Our target was a VOC domain-containing protein from the PVC group, possibly just one domain of the full protein.

Its sequence was: MNVERVKYVIWANDMDRALNFYETVFDGEIAKRSEVISEVVVAGATIGIHGGGEGSVTWTGMTFQVADVVQGASEVKAAGGTLTREPQEEDGEPPHLAMCRDPEGNEFMLTRKRS

The starting binder, a helical miniprotein of 73 residues, was: SLPDRLRPLLRRMLRATSDPAIRKAIRLMLKAVDYFETKGTDEELVAYLAAYAQHNSAARQVYRRLDREVIGQ

Here is the predicted structure of the unmutated complex.
């Protein structure tokens, strides 16, 4: 099997709101824009966004590794996302993860590289 | 063609309902018909509509009729 691309698929109730979120929070590049199907590229990965989502809470399995989870969580909230689990210190170490939700109900994680 | 068979049914359904959620689903499906007619295939259109029906309750109601009268023929 020769795989040419792997794409995640998530759903949006408001396509413009979804695109703005991923563009703002993750510096996503909008590669395709329509009310039916849009695509945003983040760090070489493609996030496919389908119109017609109901805002239902959905665990997507997406994990965005960032340098600073606390700062990333703040940016998620500022852009209209929410945290479903606040980042917490572990034994004096910086937080390793935050559980997030975009404005459309799609849940994902922010993580940091462990030293 | 599949677009030519779906579009009249969707338009008729749109005229027959006052439910805002159903109307919204029908309008998006009409845009999807146009999108895949120019940028995709009939198979991709059906896959999109079926997935939409799994992720949206209003779309599911519309899809059941599309499947019964057109797609499942």
């Amino acid at each position: 099997m020769n795989v040419e691309r792997v794409k995640y698929v998530i759903w949006a109730n408001d396509m413009d709101r979804a695109l703005n979120f991923y563009e703002t929070v993750f510096d996503g590049e909008i590669a395709k824009r329509s009310e039916v199907i849009s695509e945003v590229v983040v760090a070489g990965a493609t996030i496919g966004i389908h119109g017609g989502g109901e805002g239902s809470v959905t665990w997507t399995g997406m994990t965005f590794q960032v340098a600073d989870v606390v700062q990333g969580a703040s940016e998620v909230k500022a852009a209209g996302g929410t945290l479903t689990r606040e980042p917490q210190e572990e034994d004096g170490e910086p937080p390793h993860l935050a559980m997030c939700r975009d404005p459309e109900g799609n849940e994902f994680m922010l993580t940091r590289k462990r030293s | 063609s599949l677009p030519d068979r779906l579009r009249p049914l969707l338009r008729r359904m749109l005229r027959a309902t006052s439910d805002p959620a159903i109307r919204k689903a029908i309008r998006l499906m009409l845009k999807a018909v146009d999108y895949f007619e120019t940028k995709g295939t009939d198979e991709e259109l059906v896959a999109y509509l079926a997935a939409y029906a799994q992720h949206n309750s209003a779309a599911r109601q519309v899809y059941r009729r599309l499947d019964r009268e057109v797609i499942g023929q």

The site on the target combined the strand residues Trp11, Lys32, Ile37, His50 and Gly51 with loop residues, including Ser34 to Val36 and Gly52 to Glu54. The binder met it mainly through helices 2 and 3 and the turn into helix 4. Every structure and outcome here came from prediction rather than measurement, and real binding may differ.

We began with p.Leu28Ser, in the binder's helix 2, and its predicted binding was judged worse than the start. Leucine had rested against the target's Val36 and Gly51. With serine the complex could not be placed reliably, perhaps because so short a side chain left that surface uncovered.

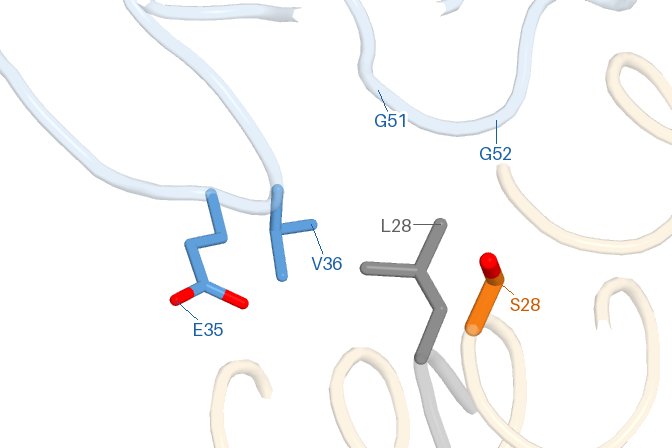
The p.Leu28Ser mutation near the target's Val36 and Gly51, with the old side chain gray, the new one orange and target residues blue. These views use one predicted model apiece and draw its polar contacts as dashes; the text follows the consensus of the predictions, so the two can differ.

Step two tried p.Leu28His, and the modelled hold tightened. Histidine lay against the target's Gly51 and Gly52 and hydrogen-bonded to the Gly51 backbone, while the binder's Tyr48 moved its own bond from Gly51 to Val36. Glycine leaves the backbone accessible, which probably suited a flat ring with polar nitrogens. We carried His28 forward.

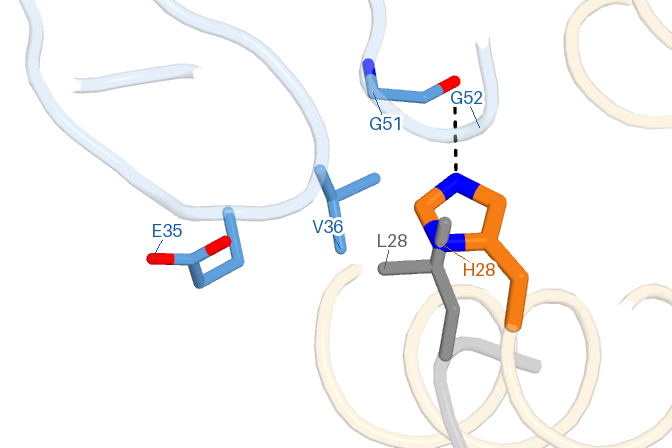
The p.Leu28His mutation beside the target's Glu35, Val36, Gly51 and Gly52.

After p.Tyr52Met, in helix 3, the binder was predicted to hold more tightly than the best design so far. Methionine touched the target's Trp11 and Gly52, just as tyrosine had. But the binder's His28 gained a bond to the Gly52 backbone, and its Tyr35 reached the target's Lys32 and Ile37. A slimmer, flexible side chain may have let these neighbors settle, and Met52 stayed.

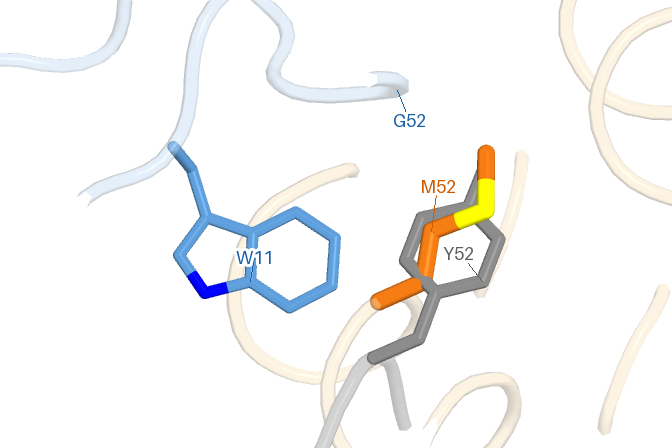
The p.Tyr52Met mutation beside the target's Trp11 and Gly52.

Step four combined p.His28Ser, p.Tyr35Ser and p.Ser57Lys, and the computed verdict was strongly detrimental. No dependable binding arrangement emerged. The variant had given up the ring on the target's glycines, the ring on Val36 and Ile37, and the hydroxyl bonded to Glu54, so we could not single out a cause.

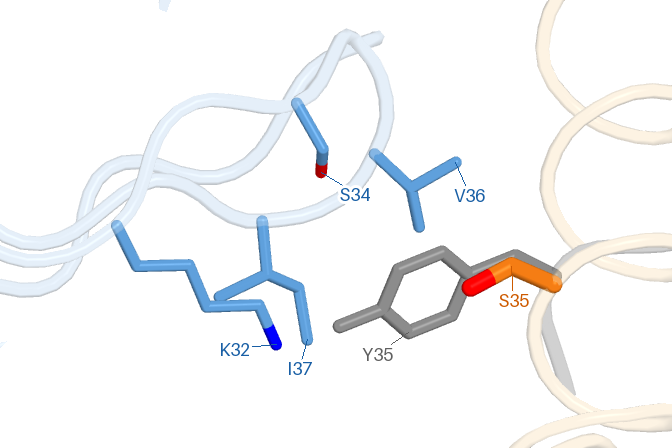
The p.Tyr35Ser mutation with the target's Lys32, Ser34, Val36 and Ile37.

Given p.His55Ser, in helix 3, predicted binding dropped. Serine still touched the target's Trp11, but presumably covered its broad indole less well than a ring could. The binder also lost the bond from Tyr35 to Lys32 and one from Ser57 to Glu54. We retained histidine.

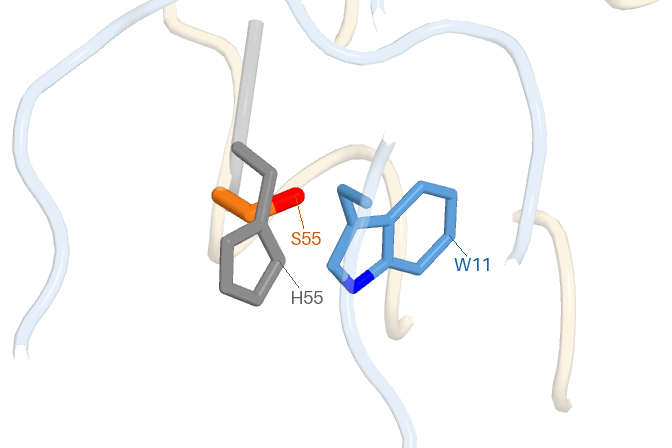
The p.His55Ser mutation next to the target's Trp11.

The p.Arg27Lys variant came next, and its predicted binding was judged equivalent. Neither positively charged side chain made lasting contact with the target. The bond from the binder's Tyr35 to Lys32 disappeared, suggesting that it mattered little by itself. Arg27 remained.

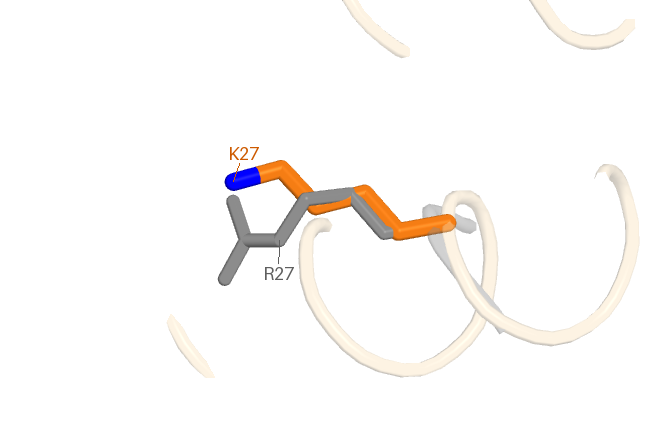
The p.Arg27Lys mutation, with no target residue close enough to draw.

With p.Ala53Gly, the modelled grip held about steady. This helix 3 position lay off the interface before and after. A backbone bond appeared between the binder's His55 and the target's Glu54, without evident benefit, and we did not take up the mutation.

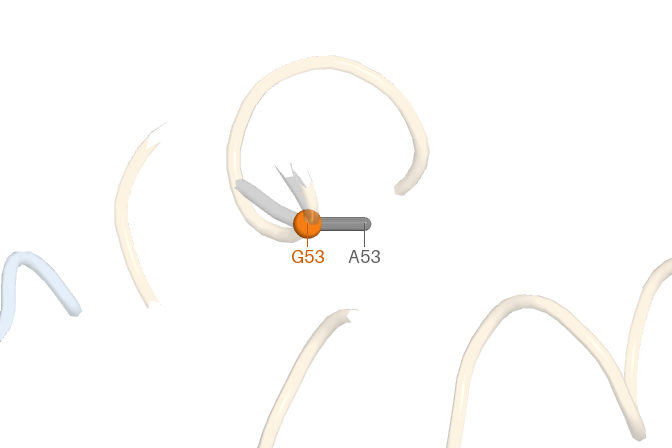
The p.Ala53Gly mutation, with no target residue in drawing range.

After p.Lys24Val, p.Ala32Gln and p.Ser57Asp together, the binder was expected to hold far more loosely. The prediction offered no trustworthy complex to inspect. Valine could not replace the bond from the binder's Lys24 to the target's Asn13, glutamine added bulk near Val36, and aspartate would bring negative charge toward Glu54. Any of these might have contributed.

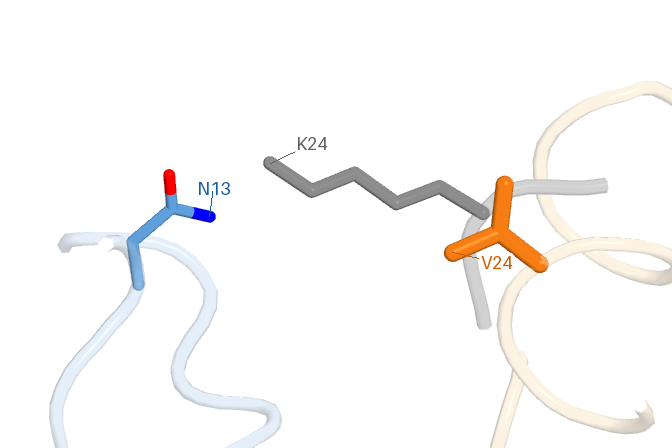
The p.Lys24Val mutation near the target's Asn13.

Step nine paired p.Leu2Phe with p.Ala51Gly, and the computed verdict was beneficial. The binder's position 2, in helix 1, stayed clear of the target, while Gly51 only grazed the Trp11 that alanine had leaned on. The His55 backbone bond to Glu54 appeared again, but it had brought no gain in step seven, so the contacts did not explain this result. We kept both mutations.

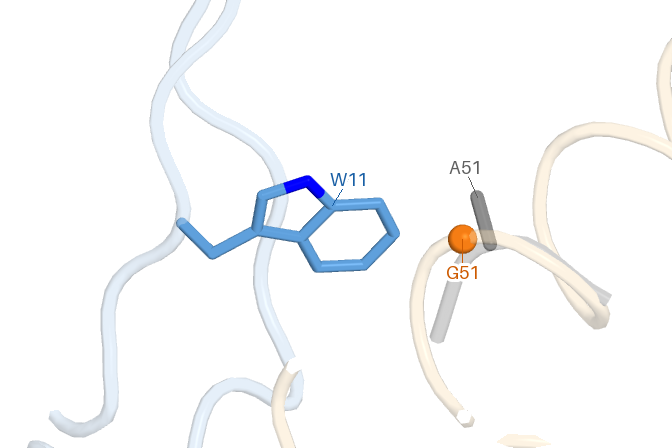
The p.Ala51Gly mutation beside the target's Trp11.

With p.His28Leu restoring the original residue, predicted binding fell. Leucine still touched the target's Gly51, and the binder's Ala32 regained contact with Val36, but a hydrocarbon side chain could not bond to the Gly51 and Gly52 backbone. That supported our reading of step two, and His28 stayed.

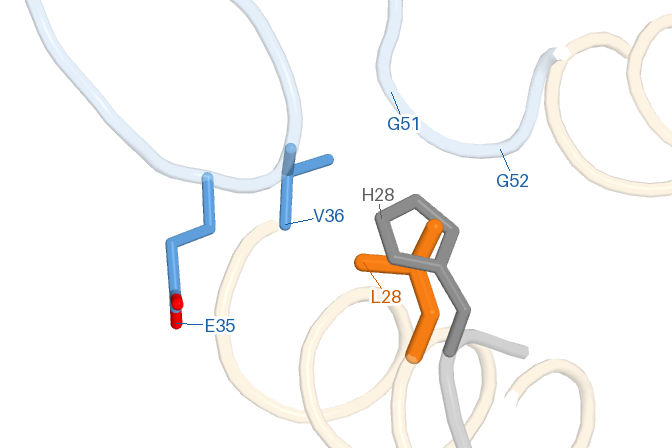
The p.His28Leu mutation with the target's Glu35, Val36, Gly51 and Gly52.

We then assessed p.Val33Ile, in helix 2, and its predicted binding was judged about the same. Neither branched side chain engaged the target, so the extra carbon had nothing new to touch there. The best design so far stood.

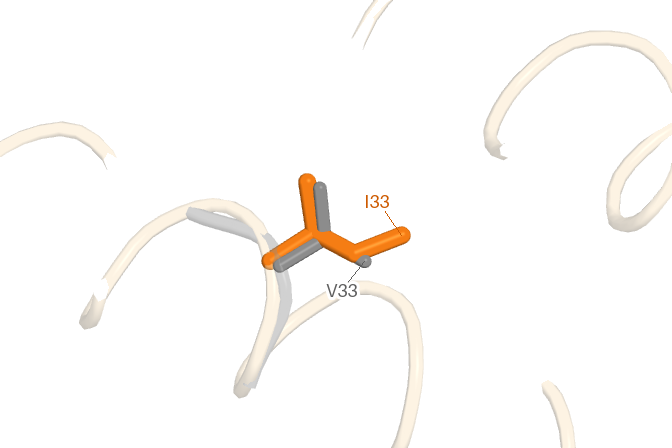
The p.Val33Ile mutation, with no target residue near enough to show.

When p.Val33Ile came together with p.Ala47Thr and p.Ala50Arg, the modelled hold tightened. None of these binder positions made steady contact with the target, leaving the gain unexplained. Since isoleucine alone had been neutral, the helix 3 mutations or the combination presumably mattered. All three went forward.

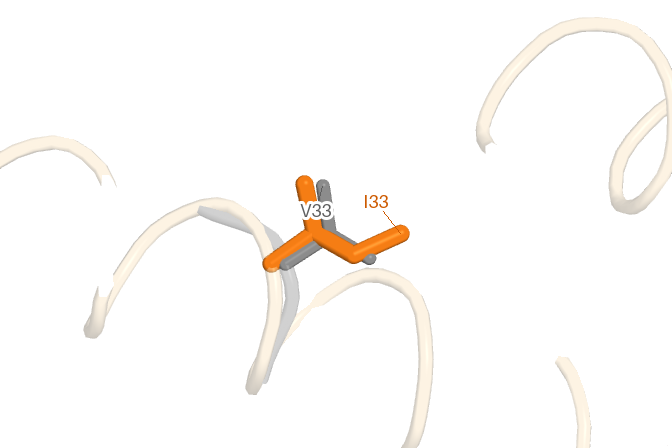
The p.Val33Ile mutation of step twelve, with no target residue close enough to draw.

After p.Lys31Met, p.Tyr35Trp and p.Gly51Arg, the binder was predicted to hold much more loosely. Methionine touched the target's Glu35 and Val36 but gave up lysine's salt bridge to Glu35. Tryptophan traded Lys32 and Ile37 for Ser34, and arginine pressed against Trp11 and His50. The new contacts apparently did not repay the lost ones, or brought crowding, though no mutation was isolated.

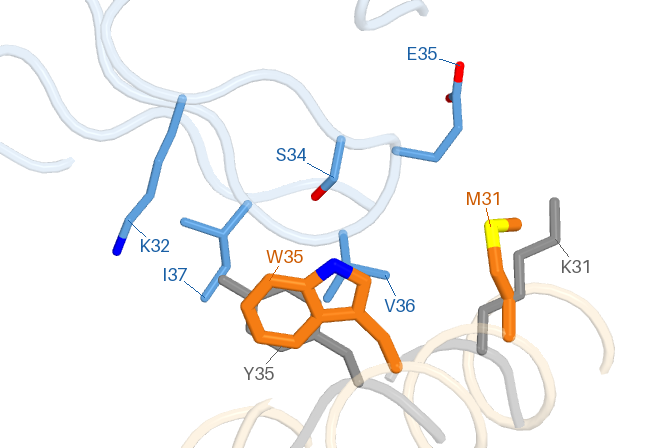
The p.Tyr35Trp and p.Lys31Met mutations with the target's Lys32, Ser34, Glu35, Val36 and Ile37.

Step fourteen joined p.His28Leu with p.Asn56Ser, and the computed verdict was strongly detrimental. Leucine again forfeited the bonds to the target's glycines. In the binder's loop, serine stayed against Glu54 but lost asparagine's bond to the Gly52 backbone. The setback exceeded that of leucine alone, hinting that Asn56 mattered too, although the background had changed since step ten.

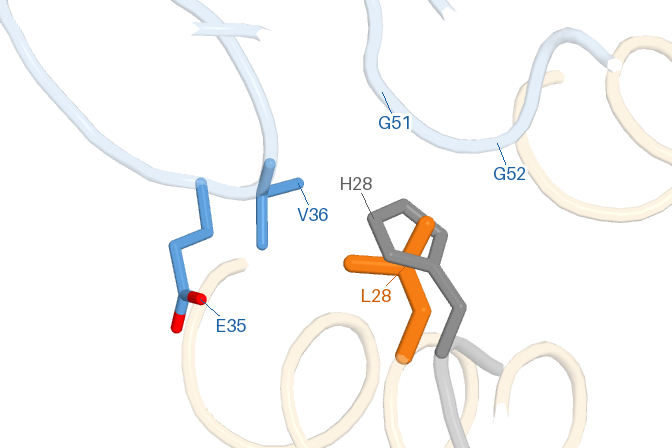
The p.His28Leu mutation of step fourteen beside the target's Glu35, Val36, Gly51 and Gly52.

Given p.Tyr48His and p.Asn56Gln, predicted binding dropped sharply. Tyrosine, in helix 3, had touched the target's Trp11, Val36, Ile37 and His50, and by now bonded to the backbone at both Val36 and Gly51. The shorter histidine bonded to His50 but lost Ile37 and those backbone links. Glutamine preserved asparagine's contacts, so suspicion fell on position 48, although the binder's His55 and Tyr35 also lost hydrogen bonds.

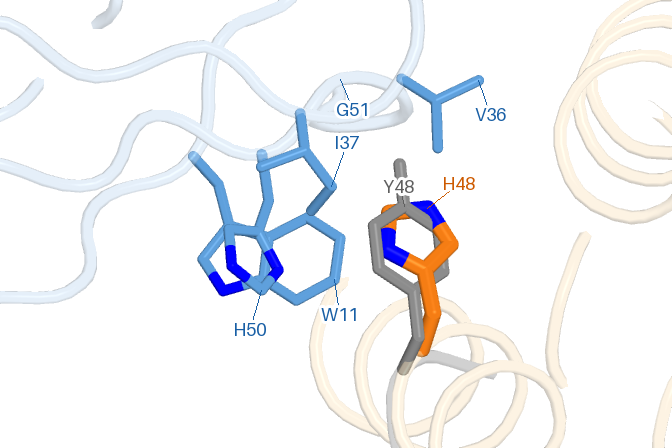
The p.Tyr48His mutation among the target's Trp11, Val36, Ile37, His50 and Gly51.

The p.Tyr48Phe variant was judged worse in predicted binding. Phenylalanine rested against the same target residues as tyrosine but made no bonds to the Val36 and Gly51 backbone. Because only the hydroxyl had been removed, this was good evidence for the value of that group, and Tyr48 remained.

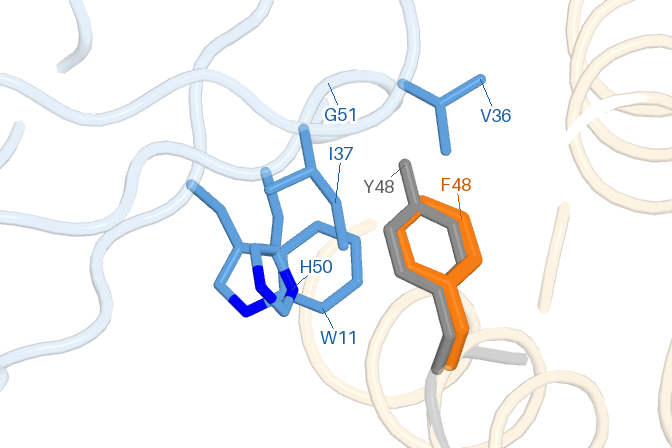
The p.Tyr48Phe mutation among the target's Trp11, Val36, Ile37, His50 and Gly51.

The best design overall was therefore the one from step twelve, carrying p.Leu2Phe, p.Leu28His, p.Val33Ile, p.Ala47Thr, p.Ala50Arg, p.Ala51Gly and p.Tyr52Met. It was predicted to bind far better than the start, with a confidently modelled interface.

Its sequence was: SFPDRLRPLLRRMLRATSDPAIRKAIRHMLKAIDYFETKGTDEELVTYLRGMAQHNSAARQVYRRLDREVIGQ

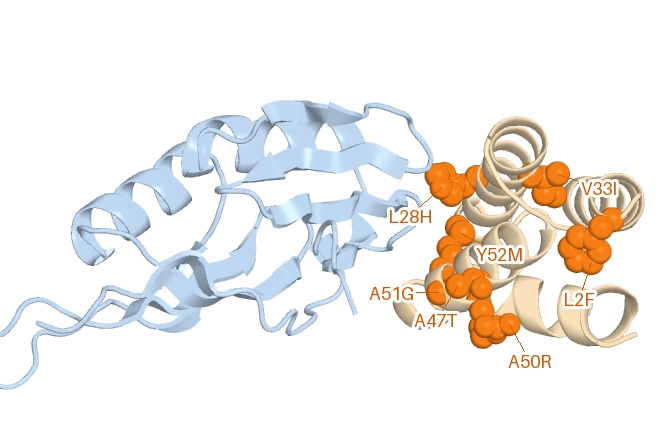
The final complex, with the target pale blue, the binder pale orange and side chains that differ from the start as orange spheres.

So what did this target want? Above all, the predictions favored binder rings that could both pack and hydrogen-bond to its backbone: His28 at Gly51 and Gly52, and Tyr48 at Val36 and Gly51. Against the target's Trp11, they favored flexible Met52 and the ring of His55.

With less direct evidence, they favored keeping the binder's positive Lys31 opposite Glu35, aromatic Tyr35 and Phe36 over the hydrophobic Val36 and Ile37 patch, and polar Asn56 and Ser57 along the loop from Gly52 to Glu54. Some gains came with mutations away from the interface and remained unexplained. The predictions argued against shrinking binder positions 28 or 55 to serine, stripping the polar groups from 28 or 48, and replacing several established contacts at once.